# A nanobody against an MPN domain from Erythrobacteraceae

An arginine stands on a helix of the target, an MPN domain-containing protein from Erythrobacteraceae, offering a charged tip for hydrogen bonds and a long stem for packing. Around it lie polar and nonpolar side chains from the helix and neighboring strands and loops. The binder is a 118-residue nanobody.

Target sequence: MADHLSPLIGVEAEDVAGHLIARFGTIARALEASPEALEVTLADFSTAATKICAARNLMKFAGNEKLVGCEVQPDDVGLHEHLRSKLNNPVEERMHAVFLDRANMYLSSETVARGSSSGLLLRIRHLVHRALDLGASKLLIAHNHPSGDCTPSQADRTSTEKFVEIAGALDLEIVDHLIVSTDGTFSLKQGRKL

Starting nanobody: EVQLVESGGGLVQAGGSLRLSCAASGSTYNPGEQRWYRQAPGKQRELVASIRTDGSTDYVDSVKGRFTISRDNAENTLYLQMNSLKPEDTAVYYCWDRGFWNGDTEYWGQGTQVTVSS

Folding the sequences together gives this model.
Amino acid sequence: MADHLSPLIGVEAEDVAGHLIARFGTIARALEASPEALEVTLADFSTAATKICAARNLMKFAGNEKLVGCEVQPDDVGLHEHLRSKLNNPVEERMHAVFLDRANMYLSSETVARGSSSGLLLRIRHLVHRALDLGASKLLIAHNHPSGDCTPSQADRTSTEKFVEIAGALDLEIVDHLIVSTDGTFSLKQGRKL
Amino acid sequence: EVQLVESGGGLVQAGGSLRLSCAASGSTYNPGEQRWYRQAPGKQRELVASIRTDGSTDYVDSVKGRFTISRDNAENTLYLQMNSLKPEDTAVYYCWDRGFWNGDTEYWGQGTQVTVSS
């Protein structure tokens, strides 16, 4: 792990990696930490937290750039890779929203840190507002299962059913709800793994 | 395409029981809310029971306590257990399924006859 940090952090990379693992358990979890949590954890390393946050932001922007100017379909391999990069969290469920125009062209996307299916209805006002700002008429949503099993729960199905109905009444088409995990991607619209 | 096929109907004496089944088939079957309807001769089709994706159920007042709707998701089968049958329960019973996603079509079975003699 220190070898991967050394070009970014320099000679302190081994010590920084040790602090990140001690606090967060894995580098993957450390990269999901807030800037504030990283600053506290790495207080003895003057610019380490800033450099790690900057690297994370560059990777996020690069991941989104691959979708820019592209038509997006629920079974696209490129979409699934994008979703896995955004939703690979071993501890908590997160939700990712992809905003599309009427021709299924990518407009924007965002990840929500606490994004279980049960919270979908609580977020509908935000998602509709974002869709209006972007000129989006379609939305693709996805969340992860930290368990590694992409099989939908009953709560996943019921929350999605209500969300699709409400969004449709507001002229926002939900293209699909995808569940991603290490084992695969499940389409709630089709009722099967992709 | 999705197909719904009812079975389990027949002739039964008042006070008896029947269990109706509705088997679903089709490679694209993704069930949503499911219902049983019935239509007696000369009457409009009426809702009997419903089961939603969260498992919650509703019943028309005339069958409450006597009928139970249930499903077996592994077998793609919807059930209606009918106990304490009365002659007024005589009807053709239909299963109905609204696809999980709002854009899916409604599916209807062909119906199964239930006749309750006094």

Residues are numbered sequentially along each chain, without an antibody numbering scheme. Every structure and every effect on binding described here comes from computation, not experiment.

The arginine is target R157, and at the start it receives hydrogen bonds from N30 and P31 in the nanobody's CDR1 loop. From CDR2, T53 and D54 reach target Q154. In CDR3, R98 forms a salt bridge with target E161, while F100 and W101 supply aromatic packing. All substitutions are in the nanobody, and each mutant is built from and compared with the best design so far.

## P31I

In CDR1, P31 hydrogen-bonds through its backbone to target R157. Isoleucine in its place is expected to enhance affinity and is carried forward.

I31 itself only grazes R157, but its neighbors rearrange. S27 engages target G191 and the T28 backbone bonds to R157, while N30 gives up contacts with R157, L188 and Q190. Removing proline's rigid ring may let the loop settle more favorably.

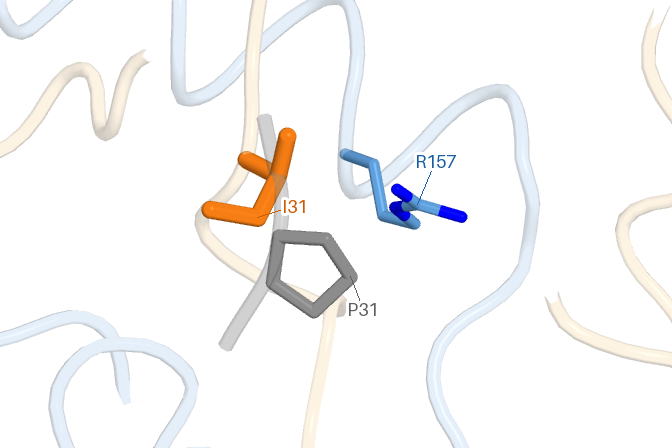
P31I beside target R157, with the old side chain gray, the new one orange and target residues blue. The close-ups each come from a single predicted structure, whose polar contacts are dashed; only those that persist from model to model count as bonds in the text.

## Y29V

Nanobody Y29 lies against target P152, R157, F186 and G191, and its backbone hydrogen-bonds to R157. Valine is expected to reduce affinity sharply, and Y29 stays.

The mutant has no reliable pose, so its contacts cannot be read. A short, branched side chain probably cannot span the surface that the aromatic ring covers.

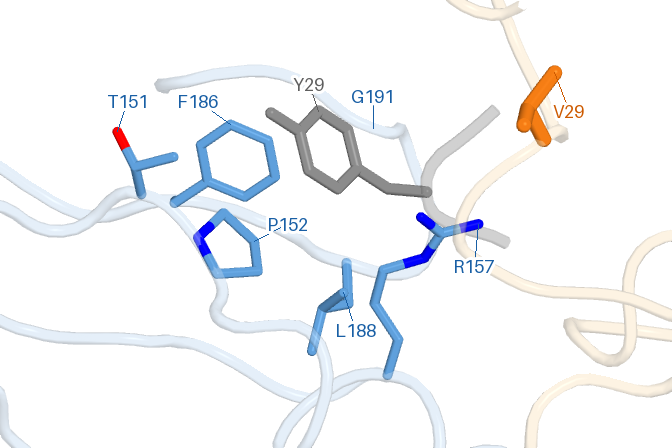
Y29V laid onto the earlier design's pose, with target T151, P152, R157, F186, L188 and G191.

## T28N

The backbone of T28, also in CDR1, hydrogen-bonds to target R157. With asparagine here, affinity is expected to fall, so threonine is retained.

N28 merely brushes target K189 and Q190. Although T53 gains packing on R157, S27 loses target G191 and Y29 loses P152. Threonine's branched shape may help hold this stretch of loop in place.

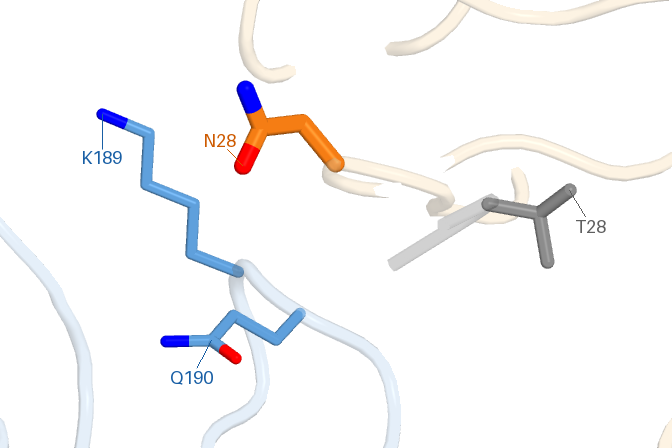
T28N near target K189 and Q190, with the old binder laid onto the new pose.

## F100V

F100 in CDR3 rests on target helix residues T160, E161 and V164. The smaller valine is expected to enhance affinity, and this mutant becomes the best design so far.

V100 touches only V164, and the nanobody shifts. I31 now packs on R157 and T160, and N30 regains its bond to the L188 backbone, though S27 lets go of G191 and T28 of R157. The ring may have kept CDR1 from seating closely on the helix.

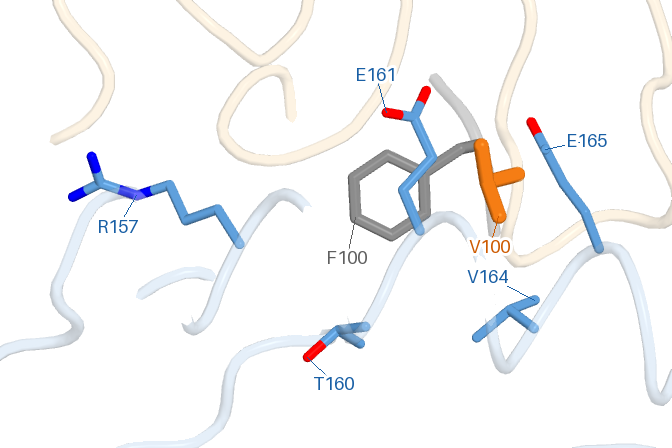
F100V with target R157, T160, E161, V164 and E165.

## G32A

G32 in CDR1 makes only glancing contact with target E161. Adding a methyl group with alanine is expected to reduce affinity greatly, and the substitution is dropped.

No dependable pose emerges. There may be no room for a side chain, or the loop may need a backbone conformation that glycine adopts more easily.

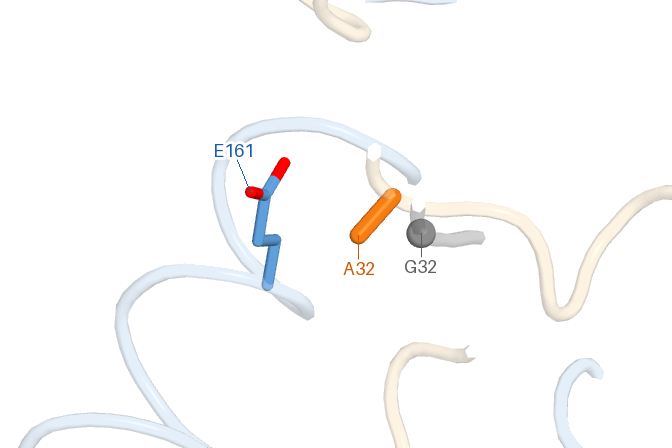
G32A beside target E161.

## T28D and T53S

Nanobody T28 now rests against target Q190. T53, in CDR2, packs on R157, T158 and E161, and hydrogen-bonds to E161 and, through its backbone, to Q154. Together, aspartate at 28 and serine at 53 are expected to reduce affinity steeply, and neither is kept.

The binding geometry is uncertain. One substitution adds a charge and the other removes a methyl group, but this mutant cannot separate their effects.

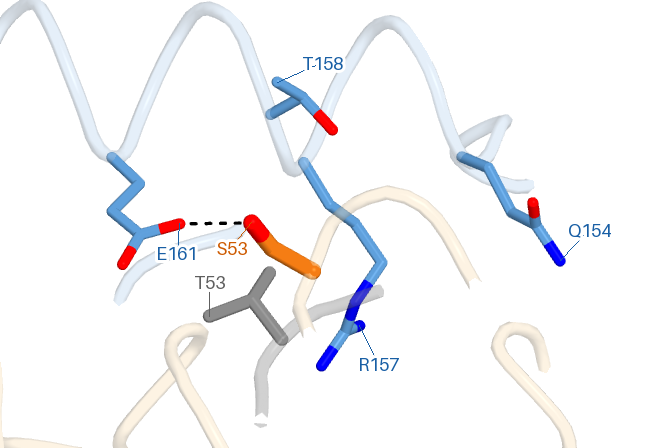
The T53S substitution with target Q154, R157, T158 and E161.

## I31T

Nanobody I31 now packs against four target residues: R157, T160, E161 and L188. A large loss of affinity is predicted for threonine, so isoleucine remains.

T31 keeps only a faint contact with R157, and new packing of N30 on L188 does not appear to compensate. The patch probably favors a nonpolar side chain, which can lie along the carbon stems of arginine and glutamate without burying a hydroxyl.

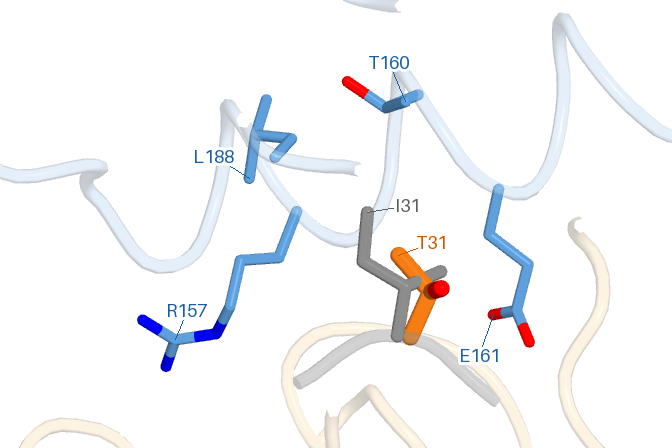
I31T with target R157, T160, E161 and L188.

## T53S alone

This mutant changes only T53, which packs on target R157, T158 and E161 and hydrogen-bonds to Q154 and E161. Serine is expected to reduce affinity sharply and is not adopted.

S53 preserves the bond to E161 but loses the other contacts, and I31 slips off T160. Since both residues carry a hydroxyl, the likely difference is threonine's methyl group. This substitution could by itself account for the earlier double mutant's result.

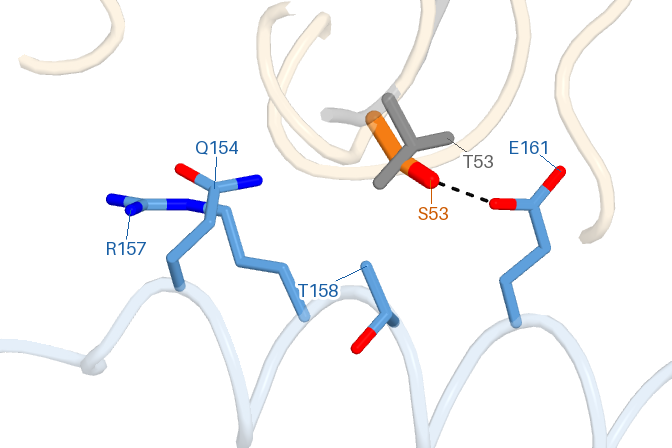
T53S with target Q154, R157, T158 and E161.

## W101Y

W101 in CDR3 spreads across target T160, V164, I174, D176, L188 and K189. Exchanging it for tyrosine is expected to reduce affinity by a wide margin, and tryptophan stays.

Y101 reaches only V164, I174 and K189. A single ring with a polar tip seems a poor match for a broad patch that accommodates tryptophan's fused rings.

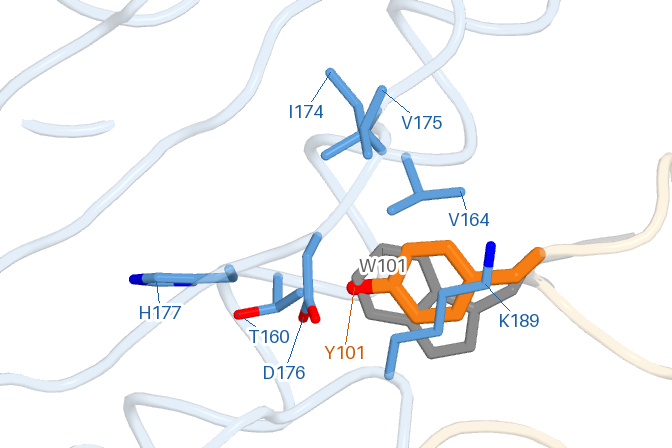
W101Y with target T160, V164, I174, V175, D176, H177 and K189.

## V100I

Nanobody V100 contacts just target V164. Isoleucine, one carbon larger, is expected to leave affinity essentially unchanged, so valine is retained.

I100 adds packing on E161, and nanobody D104 no longer sits near the like-charged target E165, yet no net benefit appears. Either branched aliphatic residue seems to fit here.

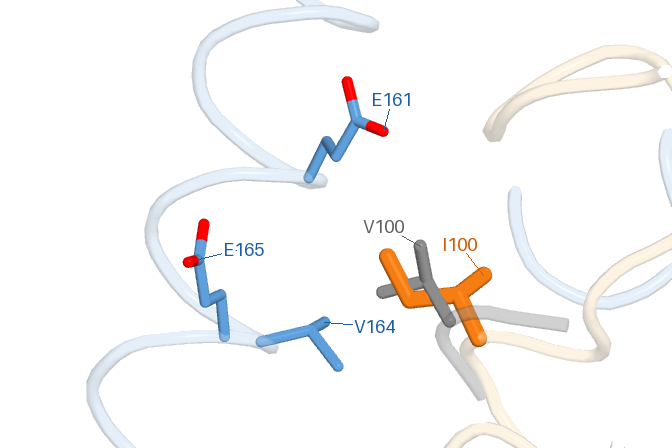
V100I with target E161, V164 and E165.

## W101F

Phenylalanine offers a single ring without a hydroxyl in place of W101, which covers target T160, V164, I174, D176, L188 and K189. It is expected to reduce affinity, though less severely than tyrosine, and is set aside.

F101 keeps all those partners and adds H177, but the pose moves. Y29 gains contacts with target P152, R157 and F186, while I31 loses R157 and T160 and N30 loses its bond to L188. Tryptophan's size may help position the whole nanobody.

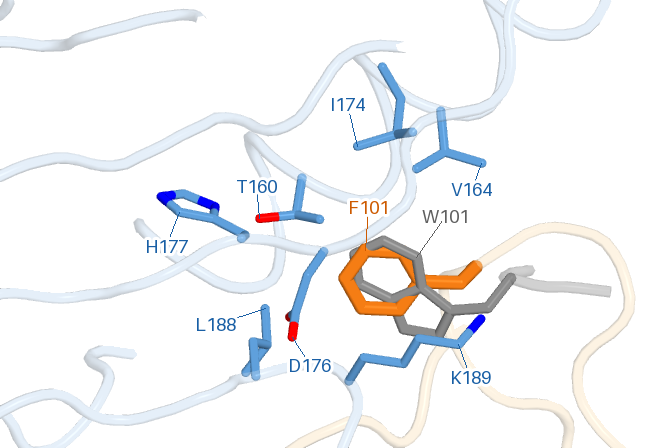
W101F with target T160, V164, I174, D176, H177, L188 and K189.

## T53L and D54T

In CDR2, T53 engages target Q154, R157, T158 and E161, whereas D54 only skims Q154 and T158. With leucine at 53 and threonine at 54, predicted affinity drops steeply, and both original residues stay.

The mutant cannot be placed with confidence. Leucine is bulkier and has no hydroxyl to offer E161, a plausible cause, but D54T may also contribute.

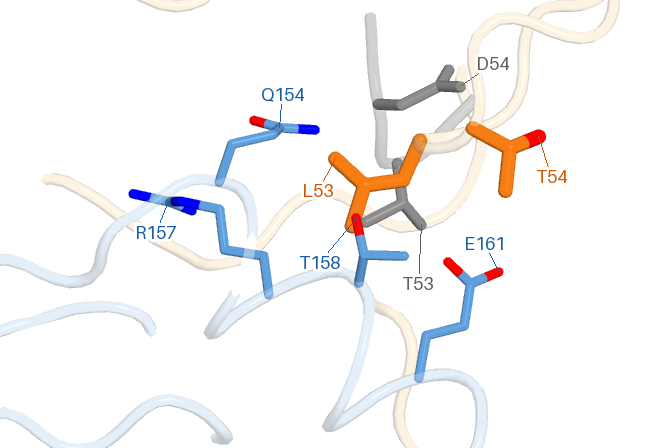
T53L and D54T with target Q154, R157, T158 and E161.

## G99D and D104G

In CDR3, G99 has no stable contact with the target, and D104 lies close to the negatively charged target E165. Aspartate at 99 together with glycine at 104 is expected to enhance affinity, and both are carried forward.

Neither new residue touches the target consistently, though N30 gains packing on G191. Relief of charge repulsion may help, but D104 also moved away from E165 in the V100I mutant without a gain. A change in loop shape is another possibility, and neither substitution can be credited alone.

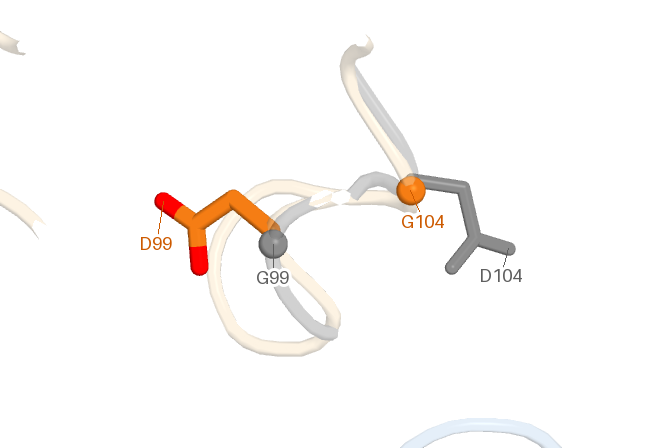
G99D and D104G, with no target residue close enough to draw.

## T53S with the altered CDR3

In the best design so far, T53 packs on target R157 and T158 and hydrogen-bonds to E161. Serine is again expected to reduce affinity, less drastically this time, and threonine remains.

S53 holds only the hydrogen bond. V100 picks up E161, but I31 loses L188. The same loss of packing in two backgrounds supports a role for the methyl group.

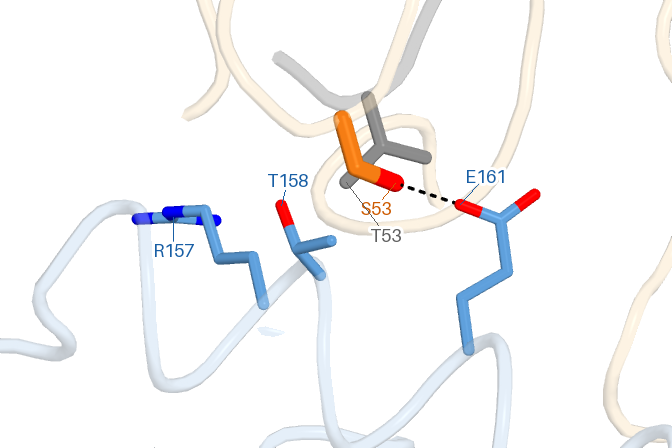
T53S with target R157, T158 and E161.

## R52K

R52 in CDR2 makes no lasting contact with the target. Little change in affinity is expected from lysine, and arginine is kept.

K52 also stays clear of the target. Preserving the charge at a position outside the interface probably disturbs little.

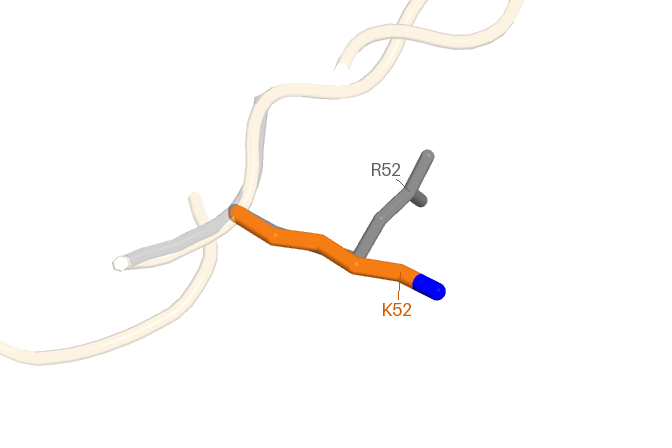
R52K, with no target residue near enough to show.

## Q34N

Q34, at the end of CDR1, has no regular partner on the target. Shortening it to asparagine leaves predicted affinity about the same, and glutamine stays.

N34 makes no persistent contact either, so the length of this amide side chain appears to matter little.

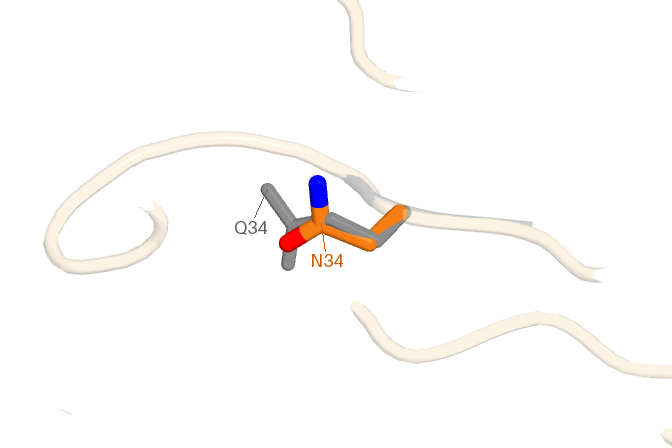
Q34N, with no target residue within drawing range.

## I31V

Nanobody I31 lies against target R157, T160, E161 and L188. Valine is expected to give similar affinity and does not displace it.

V31 loses T160 but holds the other three. Valine and threonine are nearly the same size, so their different outcomes suggest that nonpolar character matters more than length, although they were tested in different CDR3 backgrounds.

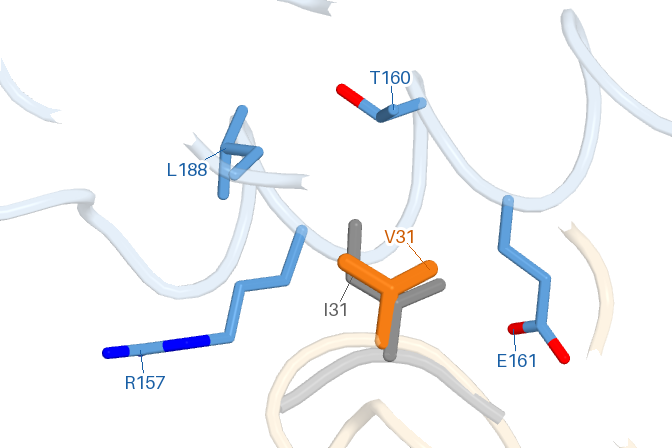
I31V with target R157, T160, E161 and L188.

## What the target favors

The best design overall carries P31I, G99D, F100V and D104G. It is expected to bind far more strongly than the starting nanobody, and its modelled interface is moderately confident.

Final nanobody: EVQLVESGGGLVQAGGSLRLSCAASGSTYNIGEQRWYRQAPGKQRELVASIRTDGSTDYVDSVKGRFTISRDNAENTLYLQMNSLKPEDTAVYYCWDRDVWNGGTEYWGQGTQVTVSS

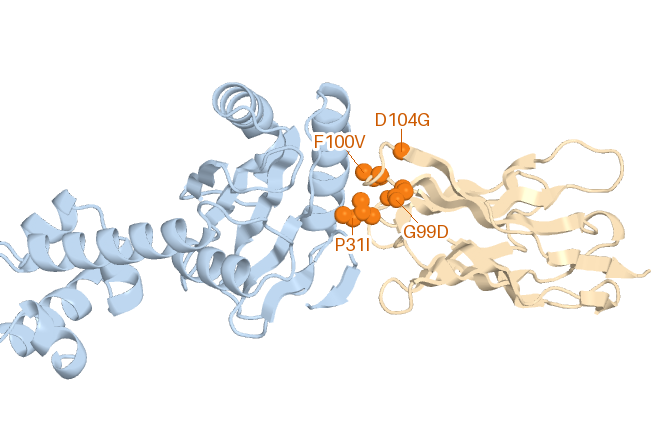
The final complex, with the target pale blue, the nanobody pale orange and side chains that differ from the start as orange spheres.

The predictions favor an interface carried by nanobody positions 31, 53 and 101. Position 31 suits isoleucine or valine against target R157, E161 and L188. Position 53 suits threonine, which both bonds to E161 and packs on R157 and T158. Position 101 suits tryptophan, spanning the patch around V164, I174 and L188. Beside it, a compact aliphatic residue at 100 meets V164.

Polar contacts complete the rim: T28 and N30 bond to the backbone of target K189 and L188, the D54 backbone bonds to Q154, and R98, never varied, now pairs with E165. The predictions also favor keeping Y29 and G32, and taking D99 and G104 as a pair. They argue against a polar residue at 31, serine at 53, asparagine at 28, phenylalanine at 100 and a smaller ring at 101.